# Mutating a nanobody against immunity protein Imm1

The target is immunity protein Imm1 from Actinomycetes, or possibly one domain of it.

Target sequence: MSREPVLRATSESGDVILDPSEDALFMMFEDLEAGDSTYLIVESLTDATGQTYAQSARNDDGTYIVEYRDGRPDRHFGADAQDMRTAHSLIAGWACEIPGWREDVTWRPVSF

Starting nanobody, numbered sequentially rather than by an antibody scheme: EVQLVESGGGLVQAGGSLRLSCVASGITFNLYYVAWYRQPPGNERDWVATIHFARLEYADSVKGRFTVSRDNAKNTLYLQMNSLEPEDTATYYCWDDYAKIWGQGTLVTVSS

Folding the sequences together gives this model.
């Protein structure tokens, strides 16, 4: 029985990648760095509510906003990453469950 | 420095439509977290709609009648307002949450 995809990465430019590798995510970040897209989102497909995801956008000054939502709207957090490599590490860490991404930066609550 | 400039307000009869624009001047308008608010005469500023990455949210009073959208190539946020009611009379403002700035506002008057 084939395994159902568990992640979906999408970009503002319209790219869609199921179960992205670290390298695939890096290529999506390269699009942000080049100005070919404004944001990317990686969502968990195992959470049918759509409330489990991580996302990033490039700011005009070359820093990155990185956010994740941990299953509920009141568990939504954001951080600033100094550069593309740091933002990629956080998103890939979240997506691929690599330990350290939660501790590597100071996360702040984000609310509407 | 970024400034937001709203336009498209005016006088319209109940049941009519208007499309508001909010154009960023200066630097690239990063549209990952932007919103429309409105201030009815003599009242507080009320939230209307938000774009947060790929997610759109609306106040209950405008759901189904208003549509928010953006065009990154033109650095413009839009609010399409249909089926306007006298209660929609207000000065409408755009808000960029990253830059923490308001536009100057555009007046919408809906006559019965």
């Amino acid at each position: 029985m084939s395994r159902e995809p568990v992640l979906r990465a999408t970009s503002e430019s319209g790219d869609v990648i199921l179960d992205p590798s670290e390298d695939a995510l890096f290529m999506m970040f390269e699009d942000l760095e080049a100005g070919d897209s404004t944001y990317l989102i990686v969502e968990s497909l195992t959470d049918a509510t759509g409330q489990t995801y991580a996302q990033s956008a490039r700011n005009d000054d070359g820093t990155y906003i990185v956010e994740y939502r941990d299953g509920r709207p009141d568990r939504h957090f954001g951080a600033d990453a100094q550069d593309m490599r740091t933002a990629h590490s956080l998103i890939a860490g979240w997506a691929c469950e690599i330990p350290g991404w939660r501790e590597d930066v100071t996360w702040r609550p984000v609310s509407f | 420095e970024v400034q937001l400039v709203e336009s498209g307000g005016g006088l319209v009869q109940a049941g009519g439509s208007l499309r508001l624009s909010c154009v960023a001047s200066g630097i690239t308008f990063n549209l990952y977290y932007v919103a429309w608010y409105r201030q009815p005469p003599g009242n507080e500023r009320d939230w209307v709609a938000t774009i947060h990455f790929a997610r759109l949210e609306y106040a209950d009073s405008v759901k189904g009648r208003f549509t928010v959208s953006r065009d990154n190539a033109k650095n413009t946020l839009y609010l399409q307002m249909n089926s306007l009611e006298p209660e929609d009379t207000a000065t409408y403002y755009c808000w960029d949450d990253y830059a923490k700035i308001w536009g100057q506002g555009t007046l919408v008057t809906v006559s019965s």

All structures and outcomes here are computed predictions, not measurements, and real binding may differ.

## 1. Ile27Arg + Thr28Leu + Tyr32Met + His52Arg

Were the binder to take on Ile27Arg + Thr28Leu + Tyr32Met + His52Arg, the predicted result would be a large loss of binding. In the starting design, our first template, Ile27 rests against target Asp60 and Thr28 grazes it. Binder Tyr32 covers target Ala57 and Ile65, while His52 hydrogen-bonds to target Glu67 and leans on Phe112.

The mutant cannot be placed reliably on the target, so there are no new contacts to read and no single mutation to blame. The template stays.

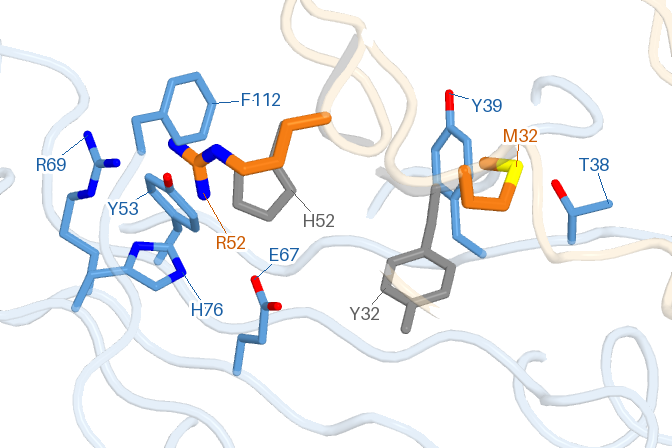
Tyr32Met and His52Arg laid onto the template's pose near target Tyr39, Glu67 and Phe112, with old side chains gray, new ones orange and target residues blue. In every panel, a dashed line is a polar contact in that particular model; the description keeps to bonds found in a majority of the models.

## 2. Phe53Thr

Binding after Phe53Thr is predicted to be reduced. Binder Phe53, in CDR2, lies across target Tyr39 and the strand residues Gln55, Ser56 and Ala57. The mutant's pose is uncertain, but a short, polar threonine probably cannot cover the surface that a phenyl ring does. Phe53 is kept.

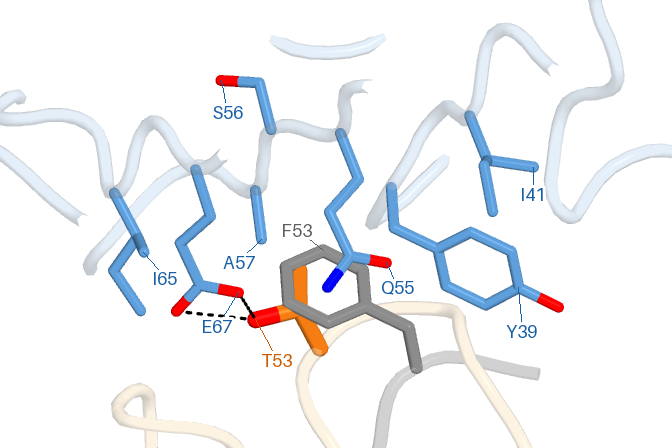
Phe53Thr beside target Tyr39, Gln55, Ser56 and Ala57.

## 3. Tyr32Phe + Ala54Gly + Arg55Asn + Leu56Lys

With Tyr32Phe + Ala54Gly + Arg55Asn + Leu56Lys introduced, modelled affinity falls sharply. Besides removing the hydroxyl of binder Tyr32, this set trims Ala54, which touches target Tyr39, and shortens Arg55, which lies against target Tyr53. Binder Leu56 has no stable contact to lose.

Thinner packing and a more flexible CDR2 are plausible causes, but no dependable pose emerges to check them. The set is dropped.

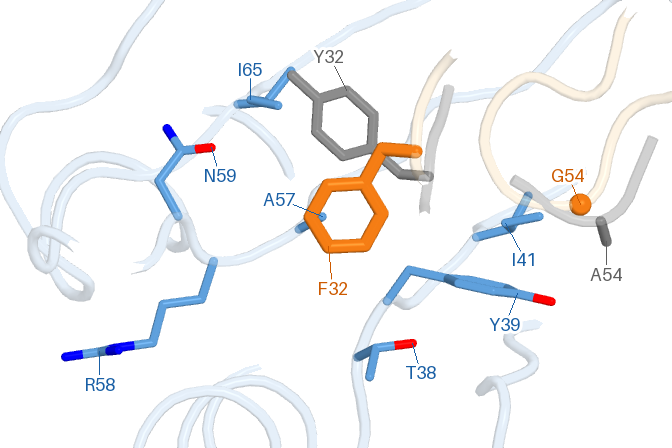
Tyr32Phe and Ala54Gly with target Tyr39, Ile41, Ala57 and Ile65.

## 4. Phe53Tyr

The Phe53Tyr mutant has a computed affinity far below the template's. Tyrosine keeps the ring that covers target Tyr39 and Gln55 through Ala57, adding only a hydroxyl, yet the binder no longer settles into a clear pose. The site may lack room for that hydroxyl, or a partner to replace the water it sheds on burial. Phenylalanine stays.

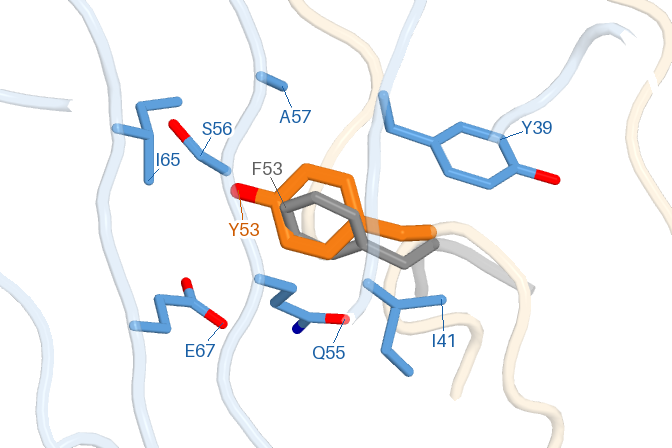
Phe53Tyr among target Tyr39, Gln55, Ser56 and Ala57.

## 5. Ile27Thr + Tyr32Gln + Thr50Arg + Ala54Ser

What Ile27Thr + Tyr32Gln + Thr50Arg + Ala54Ser produces is weaker predicted binding. Binder Ile27, Tyr32 and Ala54 all become more polar where they had met target Asp60, Ala57 and Ile65, and Tyr39, respectively. Binder Thr50, which just reaches target Phe112, becomes long and charged. Losing nonpolar surface may matter, although the mutant's placement is too uncertain to tell. The template is unchanged.

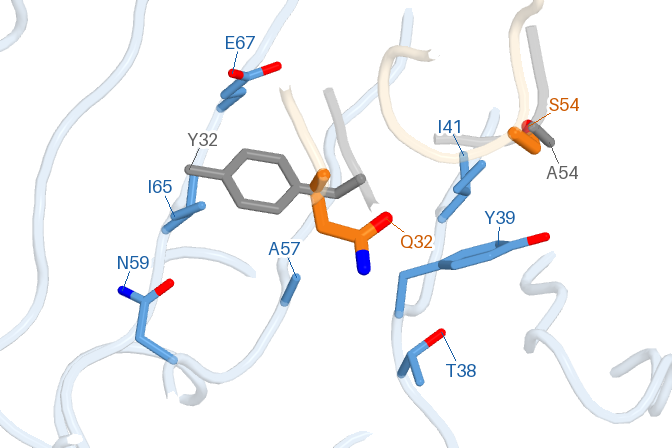
Tyr32Gln and Ala54Ser near target Tyr39, Ala57 and Ile65.

## 6. Asn30Thr

Were the binder to take on Asn30Thr, the expected result would be essentially no change in binding. Asn30 in CDR1 only brushes target Arg58, and threonine makes no lasting contact, so little appears to be lost or gained. Asn30 remains.

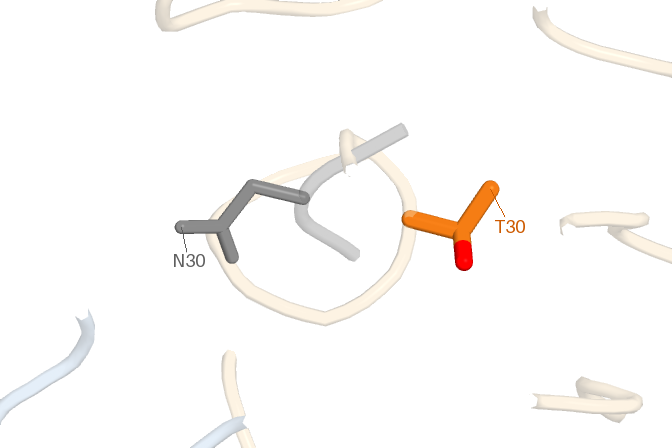
Asn30Thr, with the old binder laid onto the new pose and no target residue close enough to draw.

## 7. Ile27Glu + Thr28Lys + Thr50Glu + Phe53Trp

Binding after Ile27Glu + Thr28Lys + Thr50Glu + Phe53Trp is predicted to be greatly reduced. Charges replace binder Ile27 and Thr28 beside target Asp60, and binder Thr50 beside target Phe112. A bulkier indole replaces the ring against target Tyr39 and the adjoining strand.

Binder Glu27 might repel target Asp60, and tryptophan might not fit, but without a trustworthy pose these are guesses. None is carried forward.

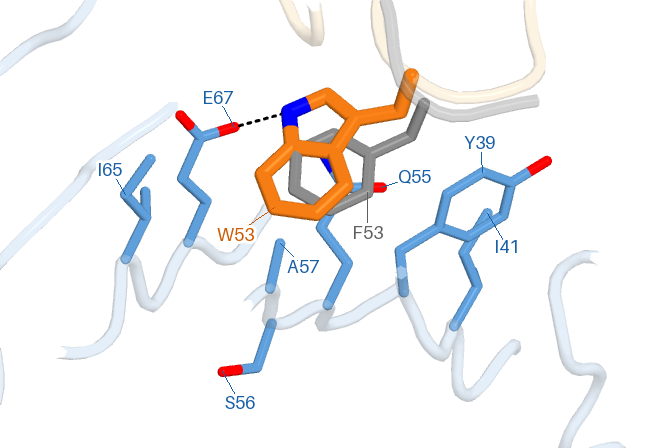
Phe53Trp with target Tyr39, Gln55, Ala57 and Ile65.

## 8. Asp97Tyr

With Asp97Tyr introduced, predicted affinity rises. Asp97 in CDR3 has no consistent partner, whereas tyrosine reaches Val110 in the target's C-terminal loop. Elsewhere, binder Phe53 gains contact with target Glu67, and binder Tyr98 trades its packing against target Asn59 for a hydrogen bond to Glu67.

An aromatic ring probably suits the nonpolar valine better than a carboxylate does, and the neighboring adjustments may help too. This mutant becomes the template.

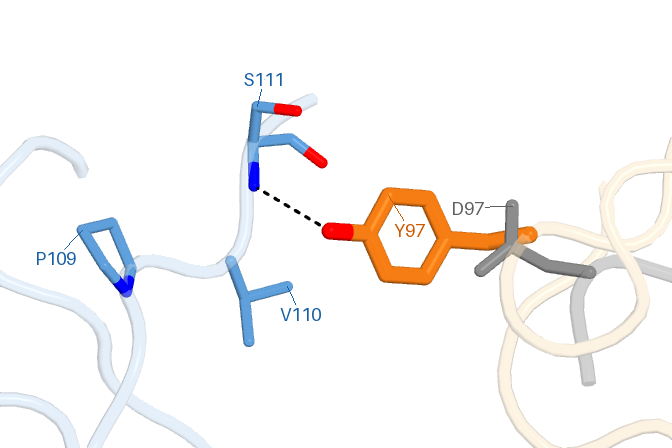
Asp97Tyr beside target Pro109, Val110 and Ser111.

## 9. Phe29Asn

The Phe29Asn mutant shows increased computed affinity relative to the template. Phe29 in CDR1 makes no persistent contact, and asparagine only skims target Asn59 and Ile65. Such light contacts do not explain the gain, though an effect on the loop's shape is possible. Asn29 joins Tyr97 in the template.

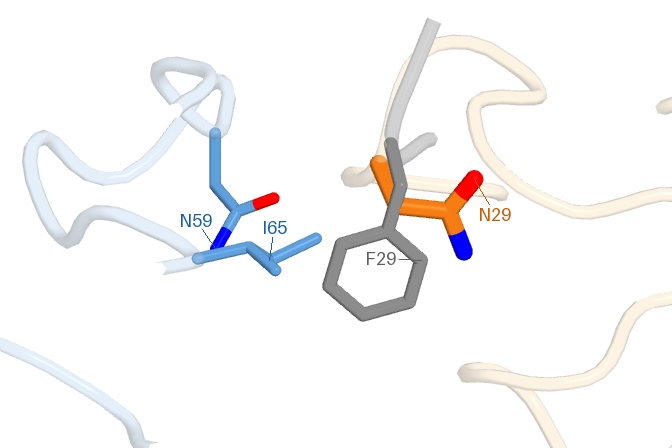
Phe29Asn near target Asn59 and Ile65.

## 10. Asn29Gly + Tyr32Ile + Tyr33Lys + Phe53Arg

What Asn29Gly + Tyr32Ile + Tyr33Lys + Phe53Arg produces is much weaker modelled binding. In the template, Tyr32 meets target Ala57, Arg58 and Ile65 and hydrogen-bonds to the Arg58 backbone. Binder Tyr33 sits against target Val110 and Phe112 and bonds to the Ser111 backbone.

Both rings disappear, along with binder Phe53 and the lightly engaged Asn29, and no convincing pose remains. Stripping so much aromatic surface is a likely cause, though the individual costs are unknown. The template stands.

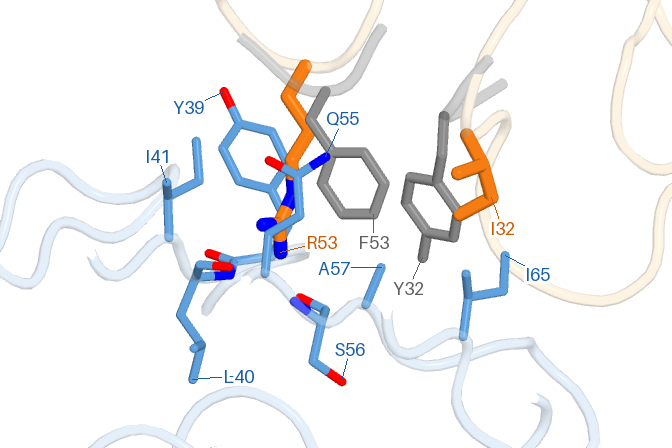
Phe53Arg and Tyr32Ile laid onto the template's pose, near target Tyr39, Gln55, Ala57 and Ile65.

## 11. Ala54Phe

Were the binder to take on Ala54Phe, the predicted result would be a large loss of binding. Phenylalanine keeps alanine's contact with target Tyr39 and adds Ile41. However, binder Tyr32, His52 and Tyr97 lose their packing against target Arg58, Glu67 and Val110, respectively.

The large ring may nudge the whole binder out of position, which is why a local gain should be read alongside the rest of the interface. The mutation is dropped.

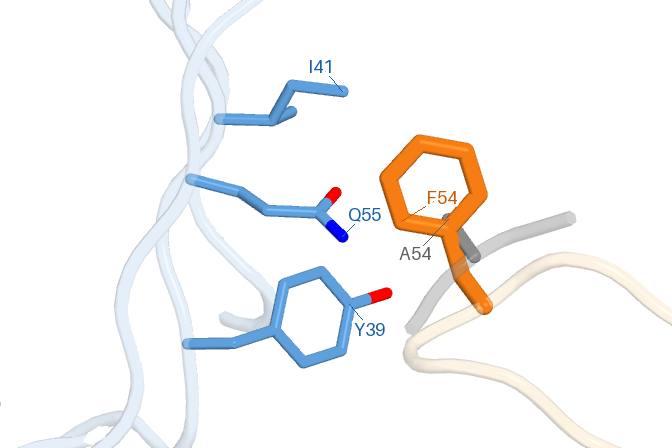
Ala54Phe with target Tyr39, Ile41 and Gln55.

## 12. Tyr32Leu + Tyr33Phe + Ala54Asp + Leu56Ile

Binding after Tyr32Leu + Tyr33Phe + Ala54Asp + Leu56Ile is predicted to improve. Binder Leu32 keeps target Ala57 and picks up Tyr39, giving up Ile65 and Arg58, including the backbone bond. Binder Phe33 still meets target Val110 and Phe112 but has no hydroxyl for Ser111. Binder Asp54 touches target Ile41 as well as Tyr39, while Ile56, like leucine before it, has no regular partner.

Elsewhere, binder Thr28 gains hydrogen bonds to target Asp60, and Phe53 reaches target Ile65. Binder His52 and Phe53 stop packing against target Glu67, and Tyr97 leaves target Val110. A small, favorable reseating could explain this, but no single mutation can take the credit. All four enter the template.

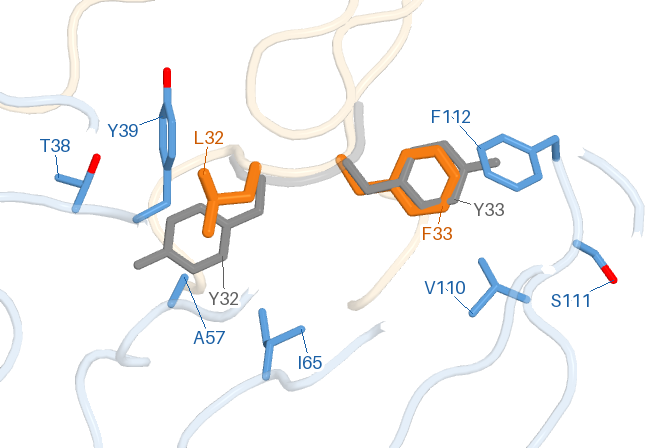
Tyr32Leu and Tyr33Phe with target Tyr39, Ala57, Val110, Ser111 and Phe112.

## 13. Ile27Leu + Phe33Tyr + Tyr97His + Tyr98Phe

With Ile27Leu + Phe33Tyr + Tyr97His + Tyr98Phe introduced, expected affinity falls steeply. Binder Leu27 makes lighter contact with target Asp60 than isoleucine does, and His97 merely grazes target Ser111, whereas Tyr97 rests on target Phe112. Binder Phe98 keeps target Ile65 but cannot hydrogen-bond to Glu67. Bonds from binder Thr28 to target Asp60 and from Asn30 to the target's Arg58 backbone also go.

Binder Tyr33 recovers its bond to the target's Ser111 backbone, apparently too little to compensate. The template is retained.

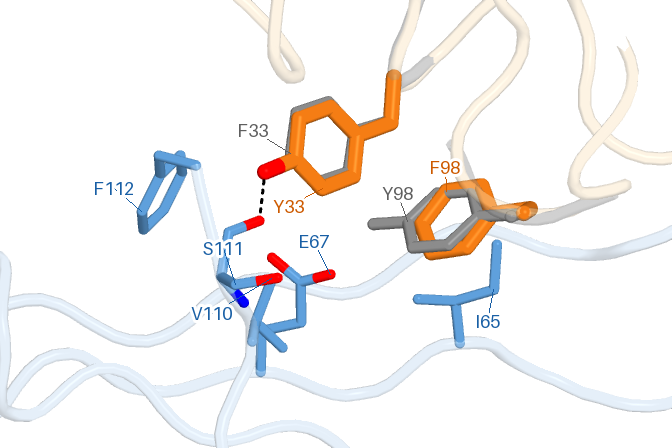
Phe33Tyr and Tyr98Phe near target Ile65, Glu67, Ser111 and Phe112.

## 14. Tyr98Gln

The Tyr98Gln mutant has lower predicted affinity than the template. Glutamine still touches target Ile65 but misses the hydrogen bond to Glu67, perhaps because it is shorter and more flexible than tyrosine. Binder Phe53 shifts from target Ile65 to Glu67, and binder Thr28 and Asn30 lose bonds to the target backbone at Asp60 and Arg58. Tyr98 is kept.

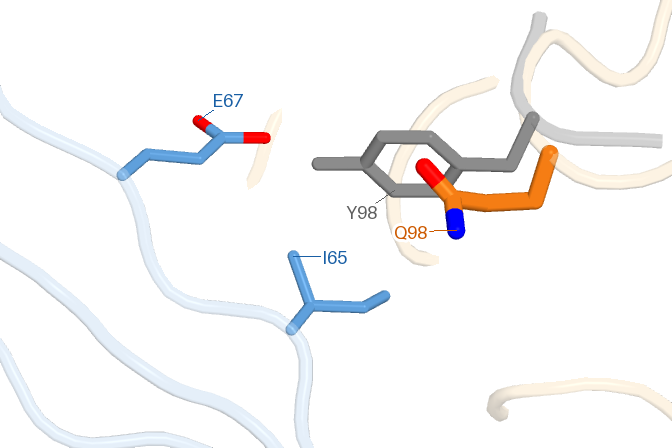
Tyr98Gln beside target Ile65 and Glu67.

## 15. Leu32Lys

What Leu32Lys produces is essentially unaltered computed binding. Lysine preserves leucine's contacts with target Tyr39 and Ala57, presumably through its hydrocarbon stem, and adds packing and a hydrogen bond with target Thr38. Asn72 in the binder's framework also gains a bond to target Glu12. Surface hydrogen bonds compete with water, which may be why these bring no clear benefit. Leu32 stays.

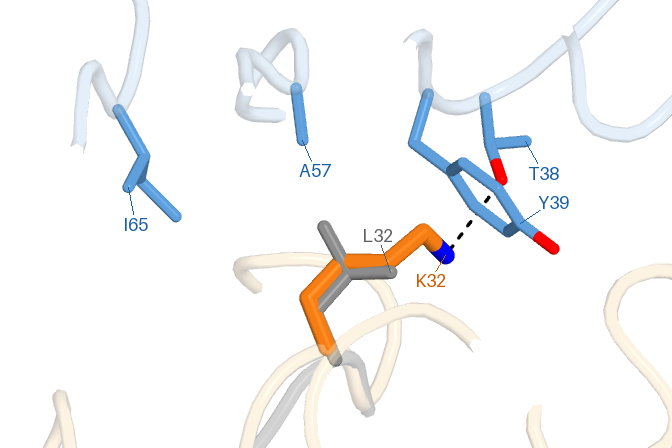
Leu32Lys with target Thr38, Tyr39 and Ala57.

## 16. Asp54Phe

Were the binder to take on Asp54Phe, the modelled result would be a loss of binding. Aspartate touches both target Tyr39 and Ile41, whereas phenylalanine keeps only Ile41, and binder Phe53 loses target Ile65. Phenylalanine fares worse here than either alanine or aspartate, suggesting that bulk is the problem more than charge. Asp54 remains.

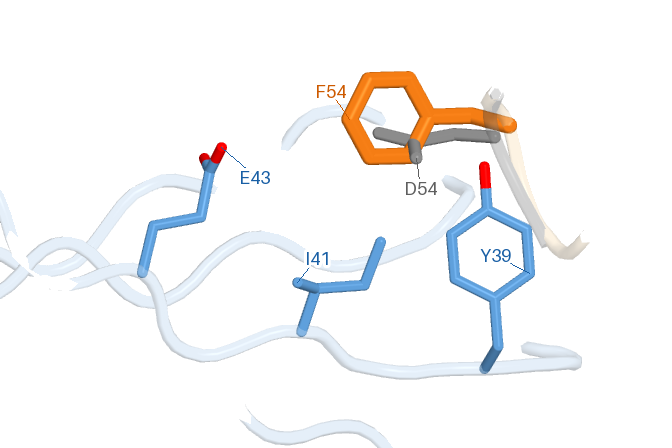
Asp54Phe near target Tyr39, Ile41 and Glu43.

## 17. His52Gly

Binding after His52Gly is predicted to be much reduced. Binder His52 hydrogen-bonds to target Glu67 and nestles against His76 and Phe112; glycine maintains none of this. In CDR1, Thr28 also loses bonds to target Asp60, and Asn30 its bond to the target's Arg58 backbone. Histidine, offering both a flat ring and a polar nitrogen, seems to help seat the whole binder. It stays in the template.

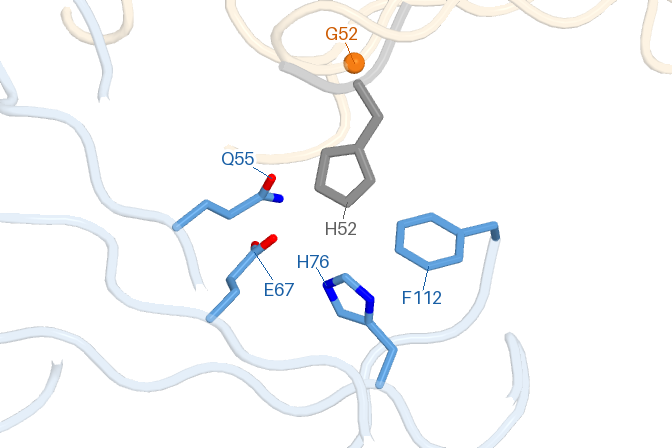
His52Gly with target Glu67, His76 and Phe112.

## The final design

The best design is mutant 12, predicted to bind far better than the start, with a confidently modelled interface. It carries Phe29Asn + Tyr32Leu + Tyr33Phe + Ala54Asp + Leu56Ile + Asp97Tyr.

Final sequence: EVQLVESGGGLVQAGGSLRLSCVASGITNNLLFVAWYRQPPGNERDWVATIHFDRIEYADSVKGRFTVSRDNAKNTLYLQMNSLEPEDTATYYCWDYYAKIWGQGTLVTVSS

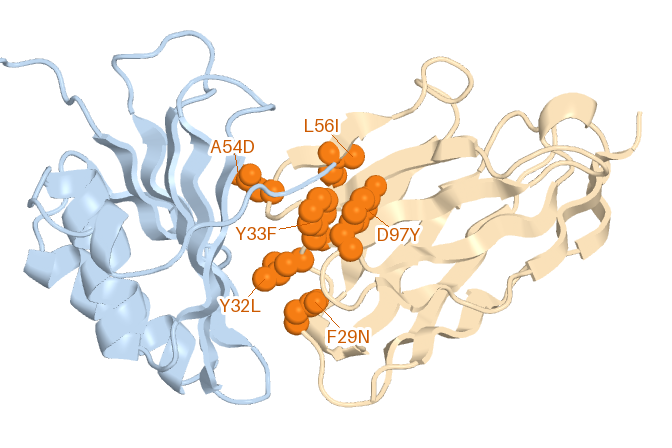
The final complex, with the target pale blue, the binder pale orange and side chains that differ from the start as orange spheres.

## What Imm1 wants from a binder

In CDR2, the predictions favor histidine at 52, bonding to target Glu67, and phenylalanine at 53, covering target Tyr39, Gln55 through Ala57, and Ile65. Position 54 suits a compact residue such as alanine or aspartate. In CDR3, they favor tyrosine at 98, which combines packing against target Ile65 with a bond to Glu67, and tyrosine at 97, which joins binder Phe33 against the target's C-terminal loop.

In CDR1, position 32 accepts leucine or lysine against target Tyr39 and Ala57. Hydrogen bonds from binder Thr28 and Asn30 to target Asp60 and Arg58 accompany the best design and are eroded in several poorer mutants. Binder Arg55 engages target Gly50 and Tyr53, and framework Asn72 engages target Thr38, though neither is tested alone.

The predictions argue against threonine or tyrosine at binder position 53, phenylalanine at 54, glutamine at 98 and removal of the His52 side chain. They also caution against choosing a mutation merely because it adds a contact, since that gain can come with losses across the interface.